# Mutations in an antibody Fv against a (p)ppGpp synthase/HD superfamily hydrolase

The target is a (p)ppGpp synthase/HD superfamily hydrolase from Hyphomicrobiales.

Target sequence: MTYEAQLKKAIDIATKAHEGQSSKTGGPFIDHVRRVAEHVTGEDETLVAWLHDVVEKGPGWTFERLREEGFSQRVIDAVDAMSKRDGEDYFDFVRRSIESPLARPVKRADLTDNLAQMRQMGGDGGKFAEGLRILGETYPA

Starting binder, an antibody Fv with residues numbered sequentially along each chain: VH: EVQLQQSGAELVRPGALVKLSCKASGFTITDYYIHWVKQRPEQGLEWIGWIDPEDGLWIYDPRFRGKASITADTSSNTAYLQLSSLTSEDAAVYYCATLLTEPYTAMDYWGQGTTLTVSA VL: DIQMTQSPSSLFASLGGKVTITCKASQDINKFLAWFQHKPGKGPRLLIHYASTLQPGIPSRFSGSGSGRDYSFSISNLEPEDIATYYCLQHYGGITFGGGTKLEIK

The predicted pose of the binder on its target:
């Protein structure tokens, strides 16, 4: 399956999975997903960005179902790294996500978008800022 | 049985501070966002803000910044609304509300309301 | 700011009849609209989310529809328990309630 075909499929899956969902700052949740995808530059990174909340927040979606749709295990493992587990401490989750080289740039874009959206609404985005600090300490540019 | 039980009616003086409570039973507040809503007679419902008790994220409507402070105590399964520098415009019924699921879809459970009266 | 204009502000209707309430948003809210029932002495009750999806346990005589800026809520086969004030709520950008509709039954 070509990258273009995979990208179209990832966008279609994410759009359907997030239909009717809003972000914590309002508006369609899919807009958050799109902005994250727009702020990464690799092909696999872009696929991971579009899919990064599908298993966590999309009804009926599993990692096996993504495999059945034809996504590589490399992409699926990165989506798994981006998926918070029940009862997981948020900063342990951030550390787990950034250990994956493929998920790391996607997690940076995700934290950056969440922080920007919280700040635009005048809310507290401190946990997202701390996540970015942890990422920058662990993987200095 | 899922309930949000709010504290009783308050009568306070202008300029004072009040803290209203919203205790959850039948569920754990760390699984939800907790919203607060104000209702004045003839003015309908106004959204104040929300808190995510799990990680302390919050947002306030600009009209309530500096007036309202929303907090949560996970050990008592209780959310709070603090209102400061009270005036007659703060006299209202205040509701807490929550969502069952993420991502946010709509407020699903509501408390019974707390009446706040402000008089000299 | 997204403004919600709810109409009418009050209604009279007969038992067994049907009523329709509308909400118009100042901009496209992409179906991020909910309908609530509010009775005196109680907190509001969510009836419908995402413009048209009934909450579990809500009778099918309640319905919602709409898209873009224009949304409708209907109650058919009116019963005495339907006496209440009804509100729409948008959550596309911030959170804004409509002005409410008081339903009375003769």

Every structure and every binding effect reported here is computed; plausible as they may be, none has been measured.

## Light-chain Tyr92Asn

The light-chain Tyr92Asn variant of this binder is predicted to be a stronger binder than the starting design, and it becomes the running best. Residue 92 lies in CDR-L3. Tyr92 packs against the target's Gly27 and Pro28 and shares a backbone-to-backbone hydrogen bond with Gly27. Asn92 gives up the packing but keeps that hydrogen bond. Nearby, light-chain Asn30 now packs on the target's Pro28, and light-chain Tyr50 forms a hydrogen bond to Glu19. Asparagine's amide, polar and smaller than a tyrosine ring, may suit this glycine- and proline-containing loop better.

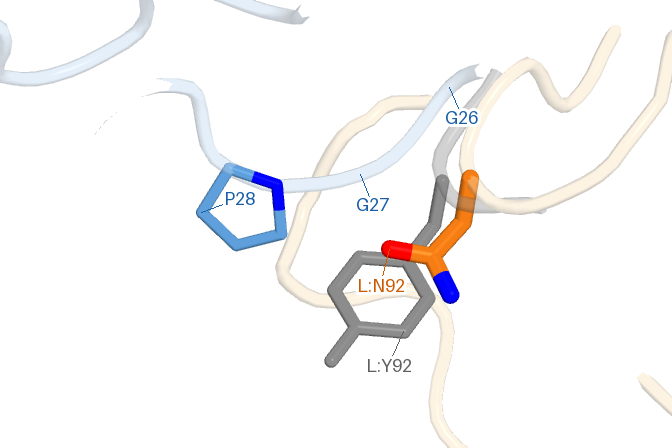
Close-up of light-chain Tyr92Asn with the target's Gly26, Gly27 and Pro28; the old side chain is gray, the new one orange and the target's residues blue. These views use one predicted model apiece and draw its polar contacts as dashes; the text goes by what most predictions agree on, which may be fewer bonds.

## Heavy-chain Trp58Asn + light-chain Phe32Tyr

Once the heavy-chain Trp58Asn + light-chain Phe32Tyr pair is adopted, the binder is predicted to bind the target far more loosely, so the running best stands. Trp58, in CDR-H2, packs on the target's Gly123 and Asp124 and shares a backbone-to-backbone hydrogen bond with Asp124; Asn58 keeps only a marginal contact with Gly123. Phe32, in CDR-L1, packs across the target's Gly20, Gln21, Ser22, Gly27 and Pro28. Tyr32 retains most of that packing and adds a side-chain hydrogen bond to the backbone of Gln21. The added hydroxyl may still be unwelcome on a ring that is largely buried in packing contacts, but the two mutations are not separated here.

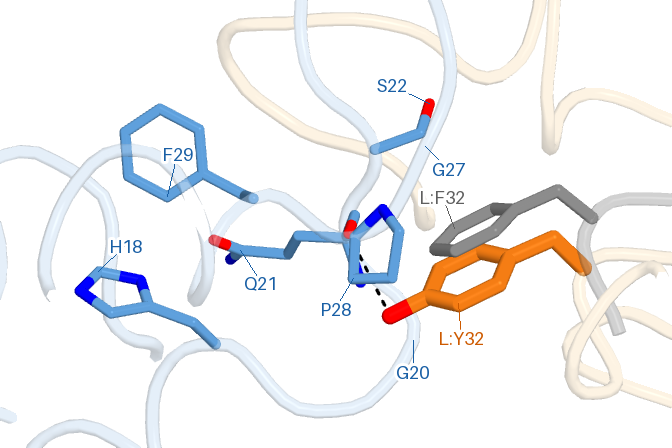
Close-up of light-chain Phe32Tyr with the target's Gly20, Gln21, Ser22, Gly27 and Pro28.

## Heavy-chain Trp50Gln + heavy-chain Trp58Gln

Next to the running best, the heavy-chain Trp50Gln + Trp58Gln mutant is predicted to bind the target far worse, and it is set aside. Both residues belong to CDR-H2. Trp50 packs on the target's Lys24 and Met118, whereas Gln50 forms only a side-chain hydrogen bond to the backbone of Lys24. At position 58, the packing on Gly123 and Asp124 and the backbone hydrogen bond with Asp124 again disappear. Elsewhere, heavy-chain Glu102 loses a salt bridge with the target's Lys24. A likely contribution is that glutamine lacks the broad aromatic surface that tryptophan lays against Met118, although the share due to each mutation is unknown.

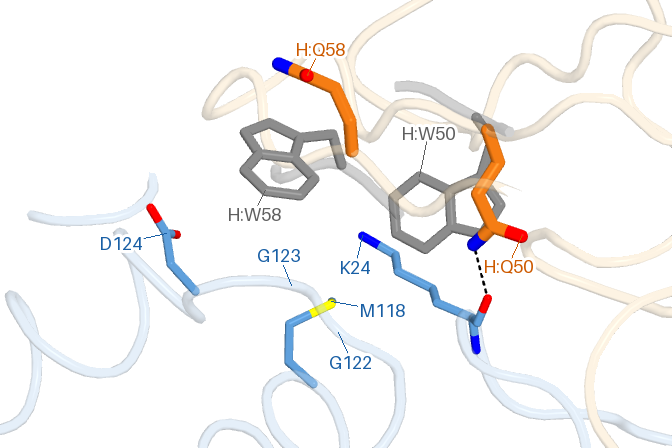
Close-up of heavy-chain Trp50Gln and Trp58Gln with the target's Lys24, Met118, Gly123 and Asp124.

## Light-chain Asn92Ser

The light-chain Asn92Ser variant of this binder is predicted to be a weaker binder than the running best, which therefore keeps Asn92. This CDR-L3 mutation stands alone, so the effect belongs to it. The listed contacts do not explain it: Ser92 preserves the backbone-to-backbone hydrogen bond with the target's Gly27, and nothing else changes. Serine is polar too, but it is smaller and has no amide, which may be what this position misses.

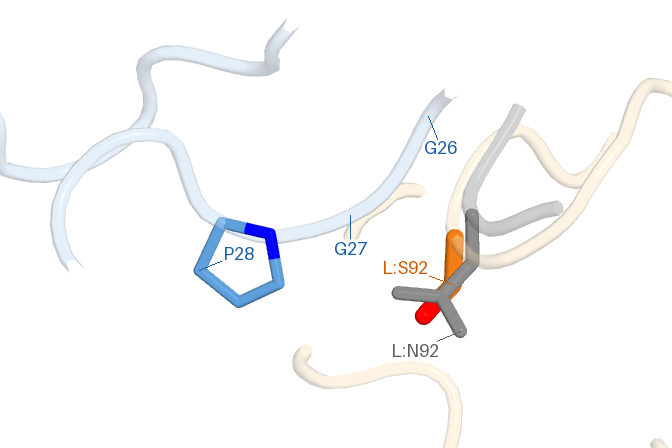
Close-up of light-chain Asn92Ser with the target's Gly26, Gly27 and Pro28.

## Heavy-chain Asp55Glu + light-chain Gly94Tyr

Once the heavy-chain Asp55Glu + light-chain Gly94Tyr pair is adopted, the binder is predicted to bind the target more tightly, and both mutations are carried forward. In CDR-H2, Asp55 packs on the target's Lys127 and forms a salt bridge with it. Glu55 still packs on Lys127 and also reaches Tyr90, though the salt bridge is no longer seen. In CDR-L3, Gly94 makes only marginal contact with the target, while Tyr94 packs on Met121 and forms a side-chain hydrogen bond to its backbone. Glutamate may help by keeping the negative charge near Lys127 on a longer side chain, but the pair does not show which mutation matters.

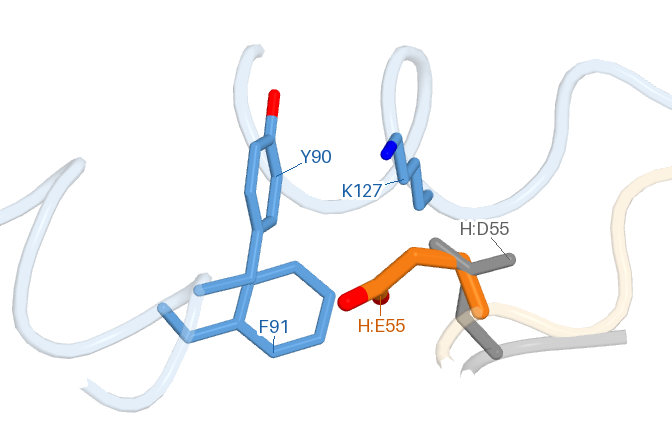
Close-up of heavy-chain Asp55Glu with the target's Tyr90, Phe91 and Lys127.

## Heavy-chain Glu54Tyr + light-chain Asn30Lys

Next to the running best, the heavy-chain Glu54Tyr + light-chain Asn30Lys mutant is predicted to bind the target better, and it becomes the new running best. Glu54, in CDR-H2, forms a salt bridge with the target's Lys84. Tyr54 replaces it with packing on Lys84, Asp89 and Tyr90, a side-chain hydrogen bond to the backbone of Glu88, and a hydrogen bond from its own backbone to Lys127. The charge pairing with Lys84 passes to heavy-chain Asp31, and heavy-chain Glu55 gains a salt bridge with Lys24. In CDR-L1, Lys30 packs on the target's Pro28 much as Asn30 does. Tyrosine may suit position 54 because it combines an aromatic ring with a polar hydroxyl, though the gain belongs to the pair.

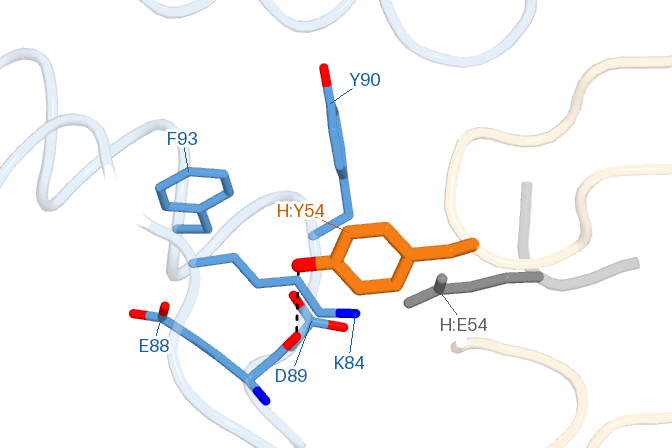
Close-up of heavy-chain Glu54Tyr with the target's Lys84, Glu88, Asp89 and Tyr90.

## Light-chain Gly93Phe

The light-chain Gly93Phe variant of this binder is predicted to be about the same as the running best in binding, and it is not carried forward. Gly93, in CDR-L3, lies at the fringe of the interface, near the target's Thr25, Gly26 and Met121. Phe93 packs on Met121, and the neighbouring Asn92 regains a backbone-to-backbone hydrogen bond with Gly27. The contacts alone would suggest an improvement, and they do not explain why none is predicted.

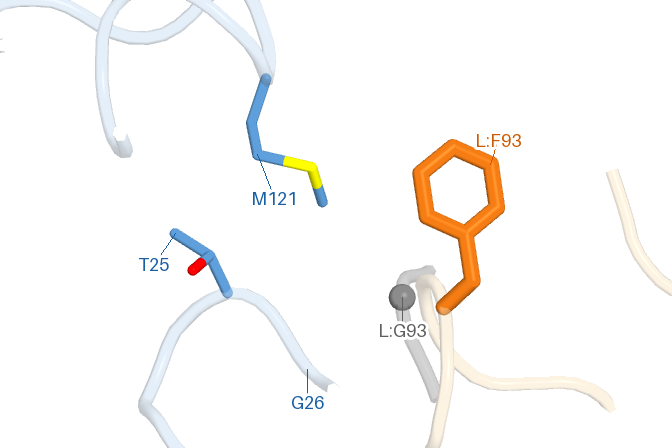
Close-up of light-chain Gly93Phe with the target's Thr25, Gly26 and Met121.

## Heavy-chain Gly56Trp + heavy-chain Trp58Tyr

Once the heavy-chain Gly56Trp + Trp58Tyr pair is adopted, the binder is predicted to bind the target more loosely, so the running best is unchanged. Both positions are in CDR-H2. Gly56 sits close to the target's Asp124, Gly126 and Lys127 with little real contact; Trp56 packs on Phe91, Gly126 and Lys127. Trp58 packs on Asp124, but Tyr58 has only marginal contact with Met118 and Gly123. Putting the largest side chain where there was none may strain the surrounding loop enough to offset the new packing, although Trp58Tyr could equally be responsible.

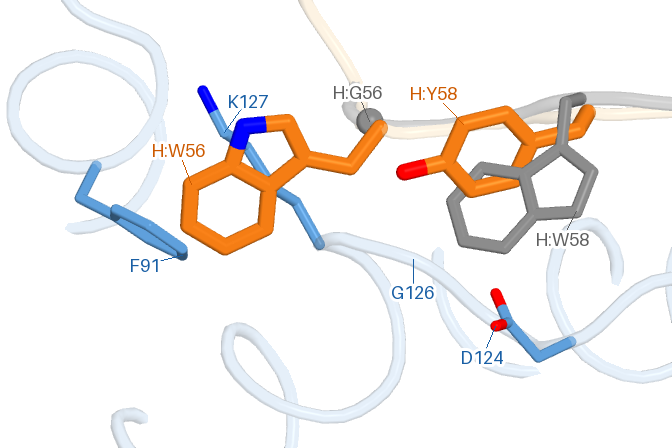
Close-up of heavy-chain Gly56Trp and Trp58Tyr with the target's Phe91, Asp124, Gly126 and Lys127.

## Light-chain Lys30Gln + light-chain Tyr94Val

Next to the running best, the light-chain Lys30Gln + Tyr94Val mutant is predicted to bind the target about equally well, and the running best is retained. In CDR-L1, Gln30 packs on the target's Pro28 just as Lys30 does, so the positive charge seems to matter little there. In CDR-L3, Tyr94 packs on Met121 and forms a side-chain hydrogen bond to its backbone, while Val94 has only slight contact with it. The loss of these contacts carries no predicted net cost, unless the two mutations offset each other.

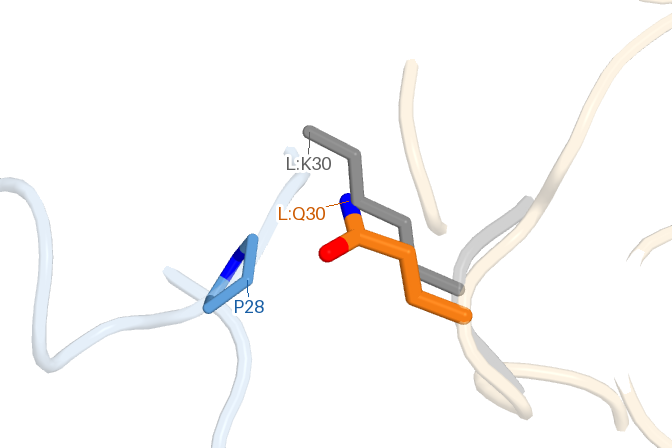
Close-up of light-chain Lys30Gln with the target's Pro28.

## Heavy-chain Thr30Val + light-chain His91Tyr

The heavy-chain Thr30Val + light-chain His91Tyr variant of this binder is predicted to be about the same as the running best in binding, and neither mutation is adopted. Thr30, in CDR-H1, has only a glancing contact with the target's Lys84, and Val30 has no lasting one. His91, in CDR-L3, forms a hydrogen bond to the target's Ser22; Tyr91 packs on the same residue instead. Tyrosine, also a ring with a polar group, may be an adequate stand-in for histidine here.

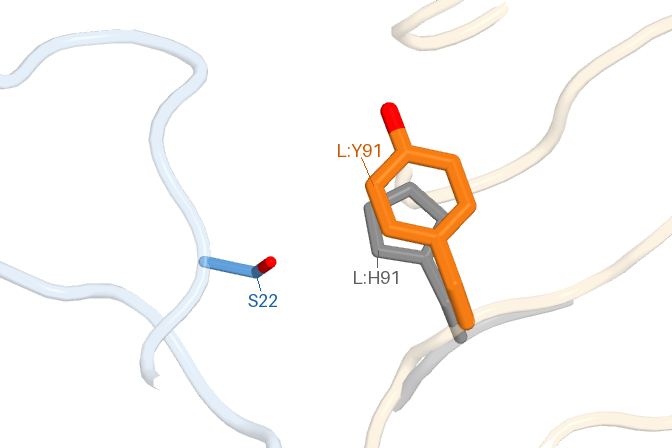
Close-up of light-chain His91Tyr with the target's Ser22.

## Heavy-chain Tyr54Phe + heavy-chain Ile59Tyr

Once the heavy-chain Tyr54Phe + Ile59Tyr pair is adopted, the binder is predicted to bind the target far more loosely, and the running best remains in place. In CDR-H2 of the running best, Tyr54 packs on the target's Lys84, Asp89 and Tyr90 and hydrogen-bonds to the backbone of Glu88, while Ile59 packs on Met118 and Met121. The model does not place this mutant reliably, so its new contacts cannot be read. Phenylalanine has no hydroxyl with which to replace the hydrogen bond to Glu88, which may be part of the loss; the bulkier, more polar Tyr59 is not excluded as a cause.

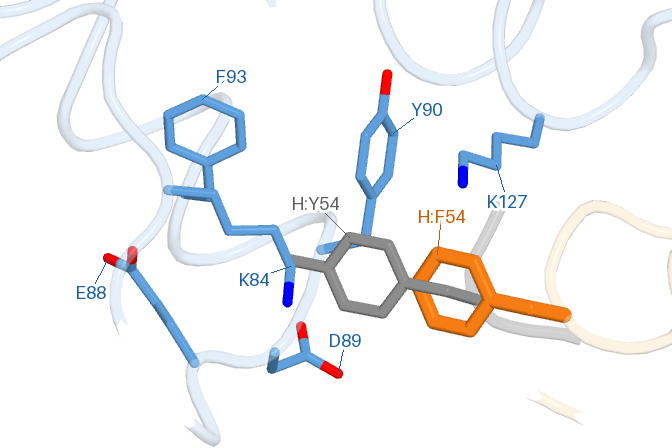
Close-up of heavy-chain Tyr54Phe with the target's Lys84, Glu88, Asp89, Tyr90 and Lys127.

## Heavy-chain Tyr54Arg

Next to the running best, the heavy-chain Tyr54Arg mutant is predicted to bind the target worse, and Tyr54 is kept. The mutation is made alone, so the effect is its own. The packing and hydrogen bonds of Tyr54 are gone, and Arg54 lies close to the target's Lys84. The salt bridges from heavy-chain Asp31 to Lys84 and from heavy-chain Glu55 to Lys24 are lost as well. Repulsion between two positive charges is a probable reason.

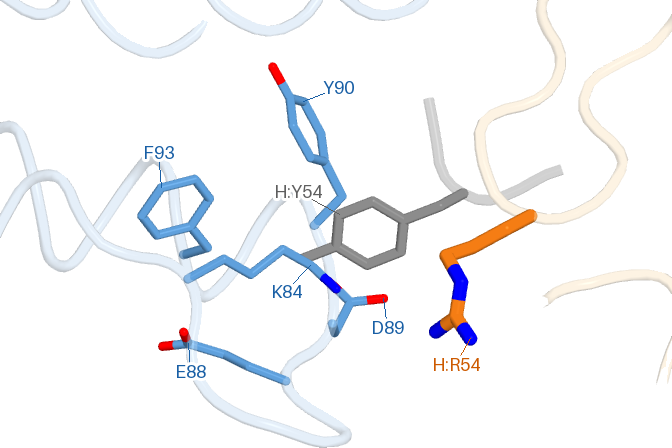
Close-up of heavy-chain Tyr54Arg with the target's Lys84, Glu88, Asp89 and Tyr90.

## Heavy-chain Asp31Phe + light-chain Phe32Arg

The heavy-chain Asp31Phe + light-chain Phe32Arg variant of this binder is predicted to be a far weaker binder than the running best, and it is not adopted. In CDR-H1, Asp31 forms a salt bridge with the target's Lys84; Phe31 packs on Gly87 instead. In CDR-L1, Arg32 still packs on Gly20 and Pro28 and hydrogen-bonds to Ser22 and to the backbone of Gln21, but the wider packing of Phe32 is reduced. Light-chain His91 and Asn92 also lose their hydrogen bonds to Ser22 and Gly27. Removing the negative charge opposite Lys84 may contribute, but the pair leaves the cause shared.

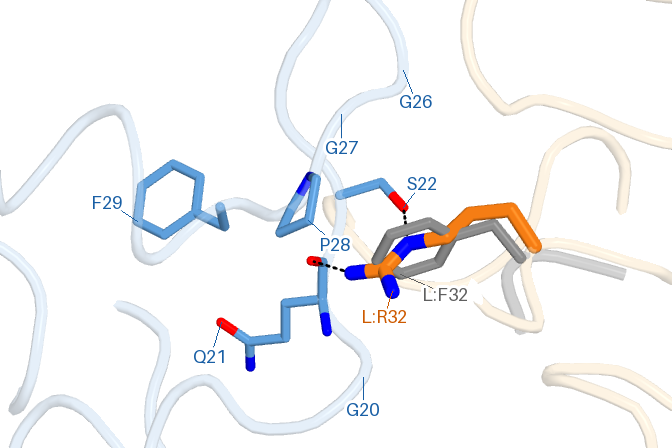
Close-up of light-chain Phe32Arg with the target's Gly20, Gln21, Ser22, Gly27 and Pro28.

## Heavy-chain Glu55Asp + heavy-chain Ile59Phe

Once the heavy-chain Glu55Asp + Ile59Phe pair is adopted, the binder is predicted to bind the target far more loosely, so Glu55 and Ile59 stay. Glu55 forms a salt bridge with the target's Lys24 and packs on Tyr90 and Phe128. Asp55 packs on Tyr90 and Lys127, without the salt bridge. Phe59 keeps the packing of Ile59 on Met118 and Met121 and adds Gly123. Aspartate carries the same charge on a shorter side chain, which may be why Lys24 is no longer engaged; the part played by Phe59 remains open.

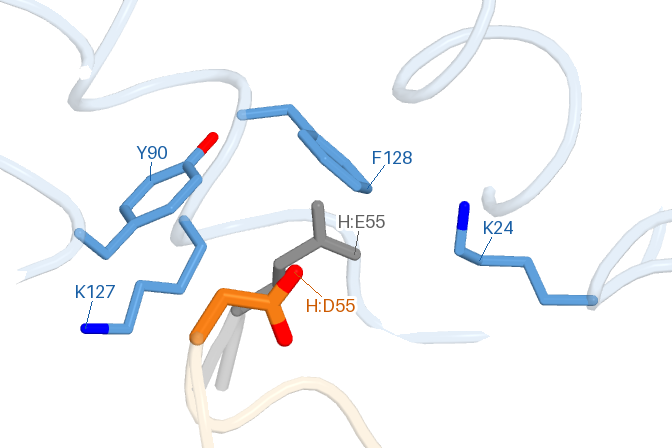
Close-up of heavy-chain Glu55Asp with the target's Lys24, Tyr90, Lys127 and Phe128.

## Heavy-chain Tyr54Val + heavy-chain Gly56Ser

Next to the running best, the heavy-chain Tyr54Val + Gly56Ser mutant is predicted to bind the target worse, and it is rejected. Val54 has no lasting contact with the target, so all the packing and hydrogen bonding of Tyr54 is lost. Ser56 remains as peripheral as Gly56. The salt bridges of heavy-chain Asp31 and Glu55 disappear too. Valine is small and nonpolar, with neither ring nor hydroxyl, and this probably accounts for some of the loss, though Gly56Ser is not ruled out.

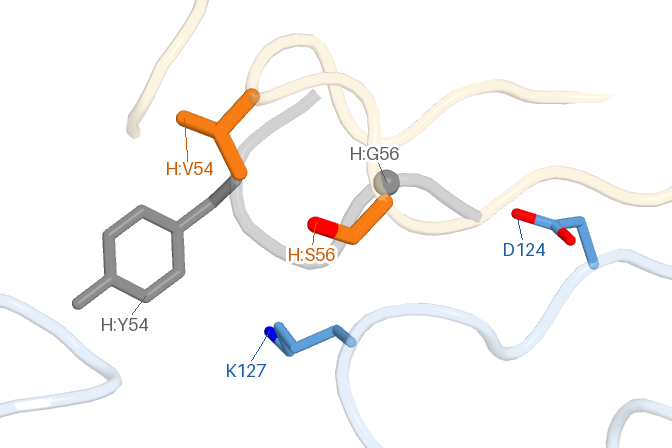
Close-up of heavy-chain Tyr54Val and Gly56Ser, the old binder laid onto the new pose, with the target's Asp124 and Lys127.

## Heavy-chain Trp58Asp + heavy-chain Pro103Thr

The heavy-chain Trp58Asp + Pro103Thr variant of this binder is predicted to be about the same as the running best in binding, and it is not carried forward. In CDR-H2, Trp58 packs on the target's Asp124, whereas Asp58 places a like charge beside it. In CDR-H3, Thr103 packs on Gln21 and Lys57 as Pro103 does. A penalty at position 58 would be expected from charge alone, and the contacts do not explain its absence.

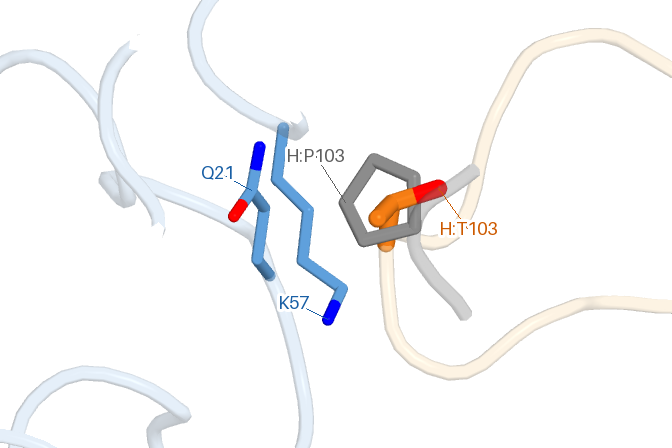
Close-up of heavy-chain Pro103Thr with the target's Gln21 and Lys57.

## The best design

The overall best is the mutant that combines light-chain Tyr92Asn, Asn30Lys and Gly94Tyr with heavy-chain Asp55Glu and Glu54Tyr. It is predicted to bind far more strongly than the starting design.

Final binder: VH: EVQLQQSGAELVRPGALVKLSCKASGFTITDYYIHWVKQRPEQGLEWIGWIDPYEGLWIYDPRFRGKASITADTSSNTAYLQLSSLTSEDAAVYYCATLLTEPYTAMDYWGQGTTLTVSA VL: DIQMTQSPSSLFASLGGKVTITCKASQDIKKFLAWFQHKPGKGPRLLIHYASTLQPGIPSRFSGSGSGRDYSFSISNLEPEDIATYYCLQHNGYITFGGGTKLEIK

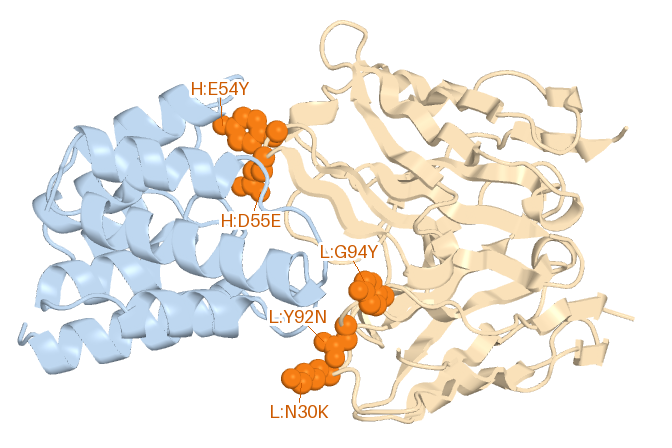
The whole final complex, with the target in pale blue, the binder in pale orange and the side chains that differ from the start as orange spheres.

## What this target wants from a binder

The predictions favor a CDR-H2 that sets aromatic, acidic and nonpolar side chains against a surface rich in lysine and methionine. Heavy-chain position 54 favors tyrosine: phenylalanine, arginine and valine all fare worse, although only arginine is tested alone. A positive charge there, beside the target's Lys84, is best avoided. Position 55 appears to want glutamate rather than aspartate, a preference seen in both directions but always alongside another mutation. Trp50 and Ile59 are best left as they are, since every mutant that changes them is predicted to be far weaker, again only in pairs. An acid at heavy-chain position 31 is a sensible partner for Lys84, on similarly shared evidence.

On the light chain, position 92 gives the clearest lesson, because both of its mutations are made singly: asparagine is favored over tyrosine and serine. Phe32 is best kept as a nonpolar ring against the target's loop from Gly20 to Pro28, as both mutants that alter it are predicted to be far weaker, each with a second mutation present.

Other positions appear more forgiving. Light-chain 30, 91, 93 and 94 and heavy-chain 30 and 103 all accept changes with little predicted effect, mostly in paired tests. Heavy-chain 58 stays ambiguous: asparagine, glutamine and tyrosine occur in weaker mutants, yet aspartate occurs in one that matches the running best. Added contacts are no guarantee either, as Gly93Phe and the pair containing Gly56Trp show.